Mutating a minibinder against a Streptomyces nuclear transport factor 2 family protein

The target is a nuclear transport factor 2 family protein from an unclassified Streptomyces, possibly just one domain of it.

Target sequence: MEPEQEHCGRRAHGDCWTGPRVVDYVDAFTRADPVALVNLLRADVEMEMAPIPAWFTGRRAVVGFLASRVLRRGLWRMVPTRANGQPALVVYKRTGDGRYEAYGVQVLTLIGTRITRITAFNDPSLVPMFGLALALAT

Starting binder: MKEYNAKKLMEELKKKDPEMAQSVKNNYDFLKDVFGFPDDDEEESMEELLKLIIKMIDFIEKYLNQ

Modelled complex:
């Protein structure tokens, strides 16, 4: 996985290369809204934690894991970016002192309008490669 | 026995491919983060966690035997 050198998060530009599905994914994930996630995922979506493939297969399994174990309101923040020509999210996790520290990167594979694969790279050292800090400014 | 085998596999992985070993550790740390603290469903949570850990062990074994 290689980061692209561009960063874009501005709504004012209209056709920002961050697609509307990515924005909806970030919103659903960070608000801990599994119903919204169901609407973004294809029925046969797979989730993996690289380099180990296919941890969860199918929308029910992926949403079930995320809803029960991962999604917590206020726990995650994500910054849209791109990797290897695919939409990506730089992921930050809230720490015990309330700050958000780099956690890793997620890369989304889409076919049409639906997400078919979520690939998580749980390595905070990847975050600076996207030109982003190891902690989010308050 | 399974626990001892996992420790030996991780030591072998660290020697052969330190970068891969770090990736596996990061995924293990993620699992610890999301399975978190004990709750009322601790037995069900343990079964779920064990299935995922076994998947990690199986990956390491295949990687080391290629």

All structures and binding effects here are predicted by computation, not measured in a lab.

The first variant combines F30L and L52T. In the starting design, our baseline, binder F30 (helix 2) lies against target M49, F65, Y103 and N122, and binder L52 (helix 3) against target W55 and F56. According to the prediction, the pair makes the binder much worse at holding the target. No reliable pose emerges, perhaps because both nonpolar contacts shrink at once.

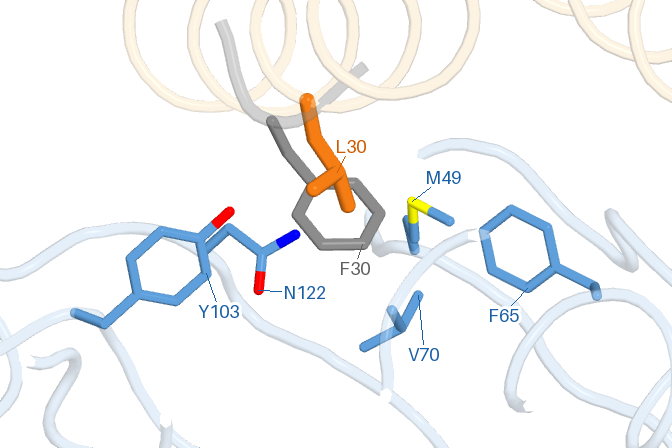
F30L near target M49, F65, Y103 and N122, with the old side chain gray, the new one orange and target residues blue. The close-ups each come from a single predicted structure, whose polar contacts are dashed; the text goes by what most predictions agree on, which may be fewer bonds.

Next come L52M and M56Y, both in helix 3, where L52 touches target W55 and F56, and M56 touches target I52 and W55. The predicted call is sharply reduced binding. The binder cannot be placed with confidence, and one possibility is that tyrosine is too bulky for the methionine's slot.

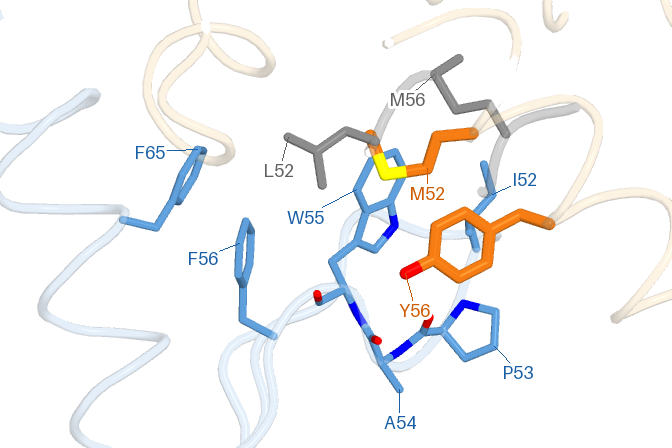
L52M and M56Y laid onto the earlier pose, near target I52, W55 and F56.

F30Y adds a hydroxyl to the ring beside target M49, F65, Y103 and N122, while E48A removes a helix 3 salt bridge to target R69. The computed binding outlook is negative. Y30 keeps the same neighbors, A48 has no lasting contact, and binder N26 loses its hydrogen bond to the target N122 backbone. Either mutation could be responsible.

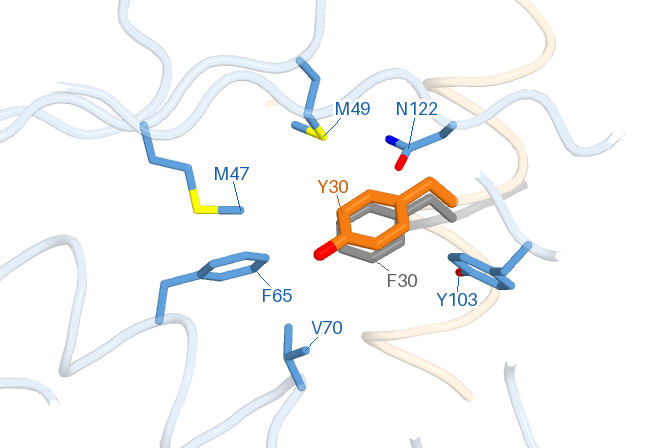
F30Y beside target M49, F65, Y103 and N122.

F30K and F35D put charges in place of two helix 2 rings. Both rings touch target F65, and F35 also meets target R69. The modelled binder holds the target far less well and has no dependable pose. Burying charges against a largely nonpolar patch is probably costly, even with an arginine nearby.

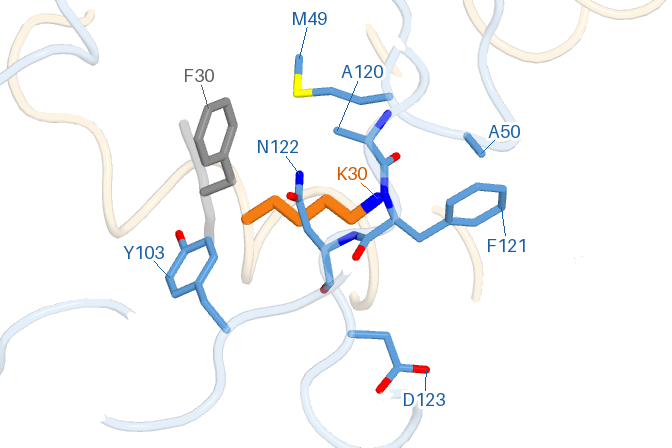
F30K laid onto the earlier pose, near target M49, Y103 and N122.

F35E with L52W changes the ring against target F65 and R69 and the leucine against target W55 and F56. The prediction is a large drop in binding. Again no convincing complex forms. Glutamate may be a poor partner for F65, tryptophan may crowd its aromatic neighbors, or both.

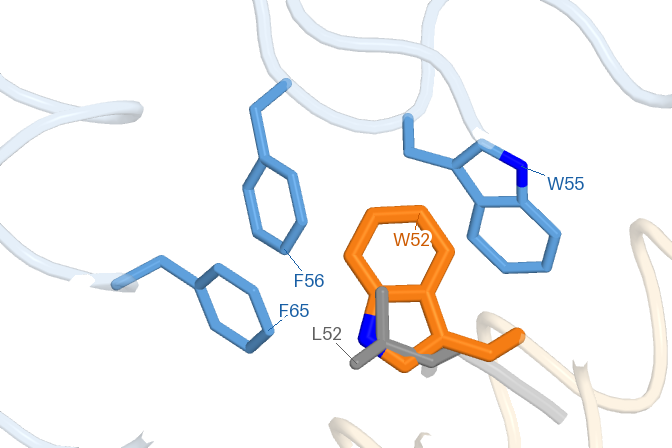
L52W next to target W55, F56 and F65.

E48Q neutralizes the partner of target R69, and F59L shrinks the helix 3 ring that covers target P51 and I52. The outlook for predicted binding is unfavorable. Q48 only grazes R69, and L59 keeps I52 but loses P51. Both positions give something up with little in return, which may explain the decline.

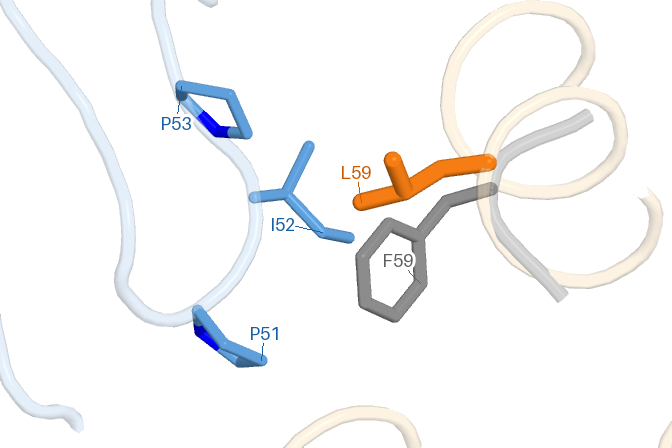
F59L by target P51, I52 and P53.

V34Y is a single mutation in helix 2, where the valine nestles against target R69 and V70. By the prediction, it leaves the binder much less able to hold the target. No trustworthy pose remains, suggesting that this spot suits a compact side chain and lacks room for tyrosine.

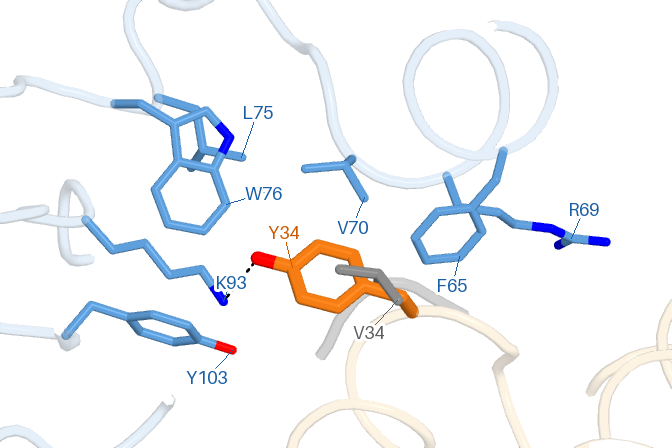
V34Y among target F65, R69, V70 and Y103.

E48N and L52M alter the salt bridge to target R69 and the contact with target W55 and F56. Predicted binding goes down. M52 still reaches both rings, but N48 has no stable partner and binder D33 loses its hydrogen bond to target Y103. Since L52M keeps a pose here, M56Y probably contributed to the earlier collapse.

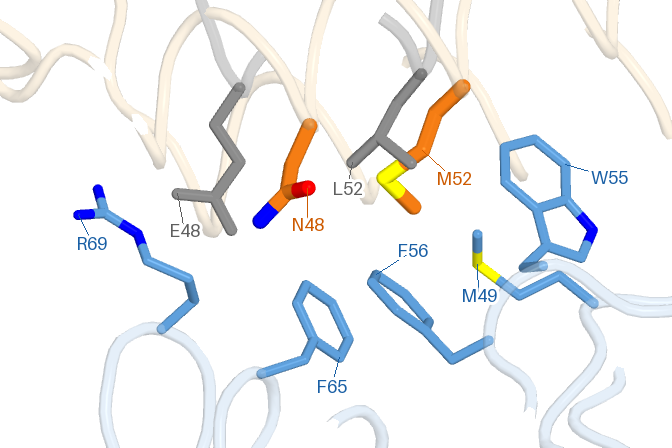
L52M and E48N near target W55, F56 and R69.

F35G strips away the side chain resting on target F65 and R69. The modelled outlook is weaker binding. G35 hydrogen bonds to R69 through its backbone, which apparently cannot make up for the ring, and glycine may also loosen the helix. The pose survives, unlike in the paired variants with an acid here.

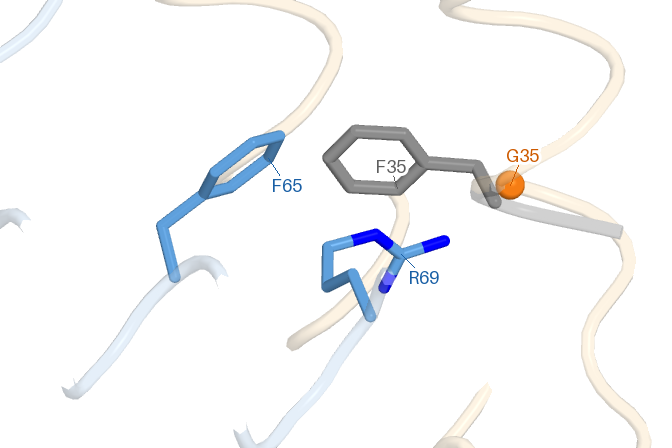
F35G opposite target F65 and R69.

E48L replaces the glutamate that pairs with target R69 with a nonpolar residue. According to the prediction, the binder holds the target better, and this becomes the baseline. L48 settles against target F56, while R69 picks up a salt bridge from binder D39 and backbone hydrogen bonds from binder V34 and F37. So the original bridge is dispensable. Leucine plausibly adds a hydrophobic contact that alanine, glutamine and asparagine did not, though each of those came with a second mutation.

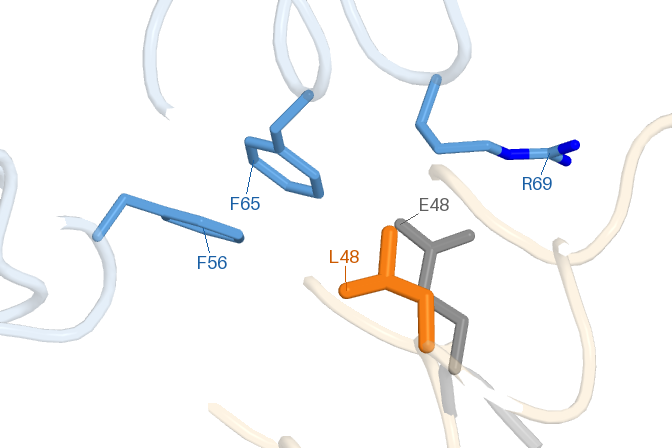
E48L with target F56, F65 and R69.

On that background come L52I and K55E. Binder L52 touches target W55 and F56, while binder K55, a turn further along helix 3, lies on target I52 and W55 and hydrogen bonds to the target A54 backbone. The call is much weaker predicted binding. The new isoleucine meets A54 and F56 but loses W55, and E55 merely brushes the target. Weakened coverage of W55 from both positions is a likely cause.

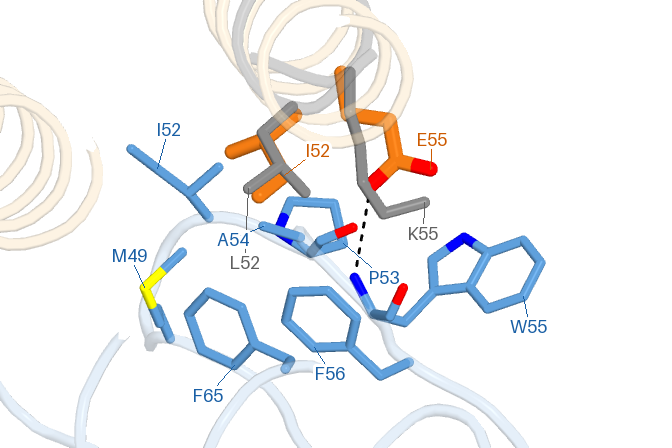
K55E and L52I around target I52, A54, W55 and F56.

S23K lengthens a helix 2 residue touching target P51, and K55F puts a ring in place of the lysine on target I52, A54 and W55. The computed outlook is positive, so both are carried forward. K23 stays on P51, and F55 keeps I52 and W55 without the hydrogen bond. Binder D40 now pairs with target R69 and R72 as D39 lets go, and binder F37 reaches target L75. A ring may suit the I52 and W55 surface better than lysine, but the credit cannot be split.

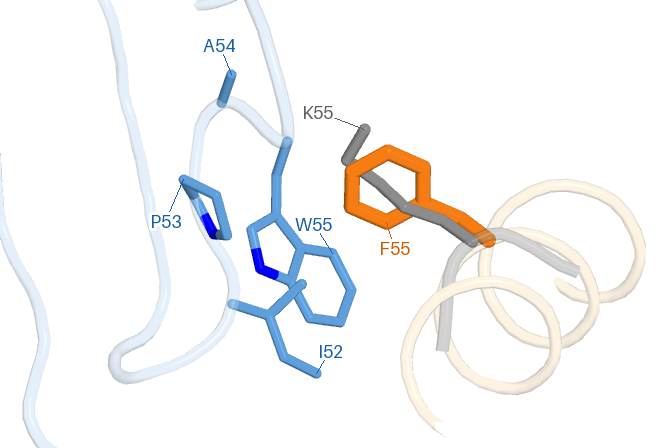
K55F against target I52, P53, A54 and W55.

L52G and I57A both trim helix 3, where L52 contacts target W55 and F56 and I57 has no persistent target contact. The binder is predicted to hold the target far worse. G52 hardly reaches W55 and loses F56, probably leaving a cavity. A57 remains off the interface, though it could weaken the binder's own fold.

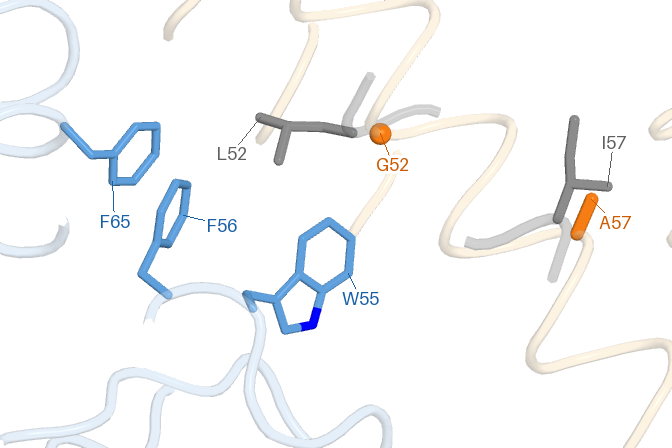
L52G and I57A, with target W55, F56 and F65.

F55K restores the lysine and M56P puts proline beside it, replacing two binder residues that lie on target I52 and W55. The predicted call is reduced binding. K55 regains the A54 backbone hydrogen bond but no longer covers I52, while P56 keeps both neighbors. The missing ring could matter, as could proline's tendency to distort a helix.

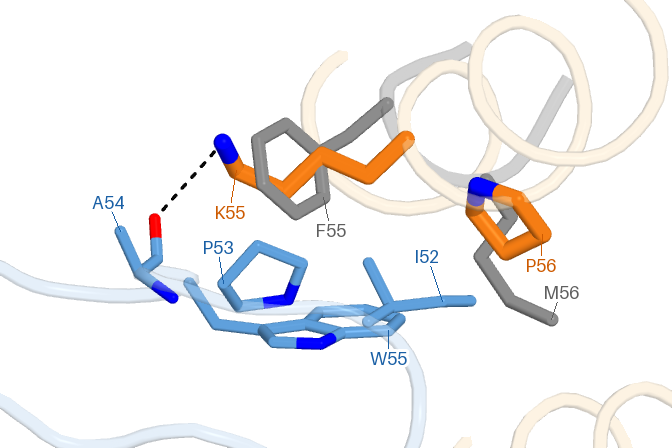
F55K and M56P near target I52, A54 and W55.

Then there is N27S with D40F. Binder N27 in helix 2 hydrogen bonds to target N122 and the backbone of target M49 and A50, and also touches target W55. Binder D40, in a loop, forms salt bridges with target R69 and R72. The outlook is strongly negative for predicted binding. S27 makes only glancing contact, and F40 leans on R69 with no charge to offer. Serine seems too short for the hydrogen bond network, though the lost bridges may add to the damage.

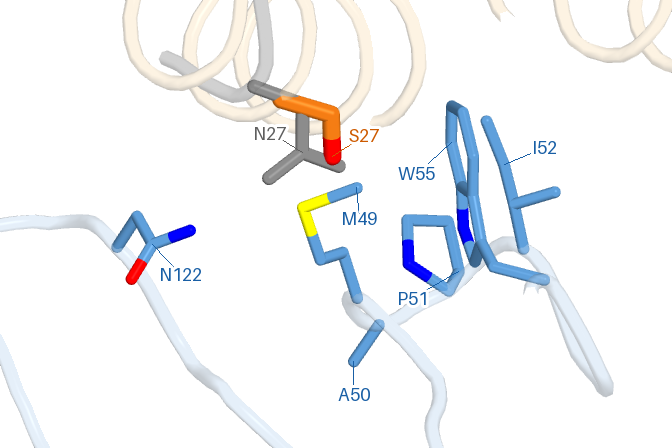
N27S facing target M49, A50, W55 and N122.

N5E and A6L sit in helix 1, where neither original residue has a regular target contact. The prediction has the binder holding the target better, making this the new baseline. Neither new side chain engages the target. Elsewhere, binder F35 regains target F65, and target R69 trades binder D40 for D39 and the F37 backbone. These contacts do not really explain the gain, although a steadier binder fold is conceivable.

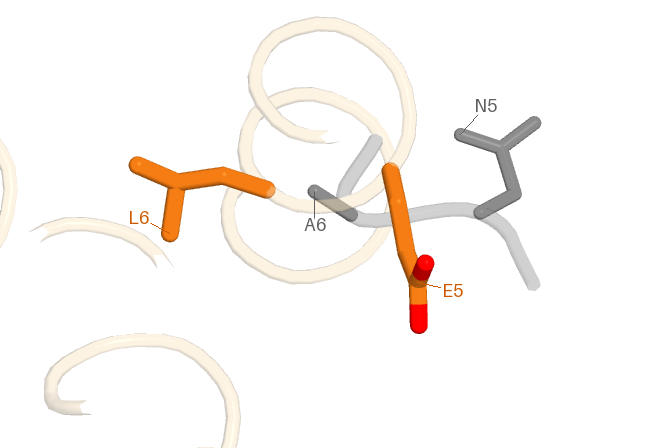
N5E and A6L, with no target residue close enough to draw.

M20L and D29V are both in helix 2, where M20 rests on target P51 and D29 skims target Y103. Predicted binding is essentially unchanged, and the baseline stays. L20 and V29 make much the same contacts as before, suggesting some tolerance here. Target R69 switches back from binder D39 to D40, so the choice of partner may matter little.

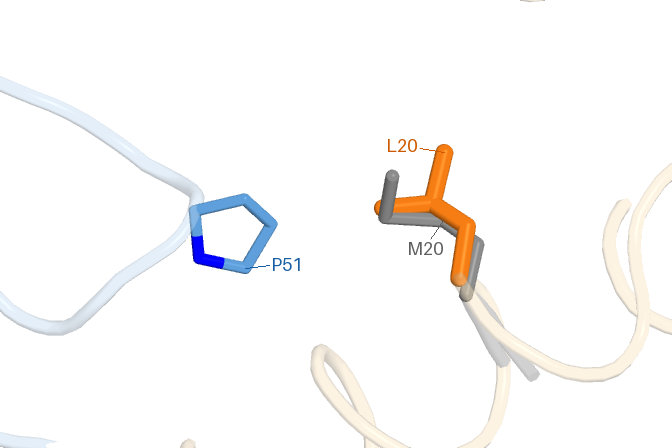
M20L beside target P51.

The best design overall carries N5E, A6L, S23K, E48L and K55F. It is predicted to bind far better than the start, with a confidently modelled interface.

Final binder: MKEYELKKLMEELKKKDPEMAQKVKNNYDFLKDVFGFPDDDEEESMELLLKLIIFMIDFIEKYLNQ

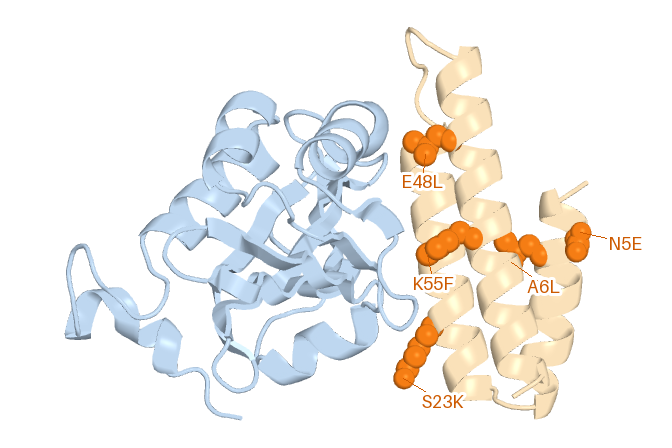
The whole final complex, with the target pale blue, the binder pale orange and side chains that differ from the start as orange spheres.

For this target, the predictions favor broad nonpolar coverage from two helices. In binder helix 2, that means phenylalanines at 30 and 35 against target F65 and its neighbors, L31 on target W55, and a compact valine at 34 by target R69 and V70. In helix 3, it means L52, F55, M56 and F59 over target I52, W55 and F56. Leucine is preferred to glutamate at binder 48, although its direct contact does not persist in the final model.

The favored polar contacts are binder N26 and N27 to target N122, N27 to the target M49 and A50 backbone, binder D33 to target Y103, and a loop aspartate plus backbone groups around target R69.

The predictions argue most directly against tyrosine at binder 34 and glycine at 35. With less certainty, because the mutations came in pairs, they also discourage charges at 30 or 35, an acid at 55, a shorter residue at 27, tyrosine or proline at 56, and replacing L52, which fared worse in every variant that tried it.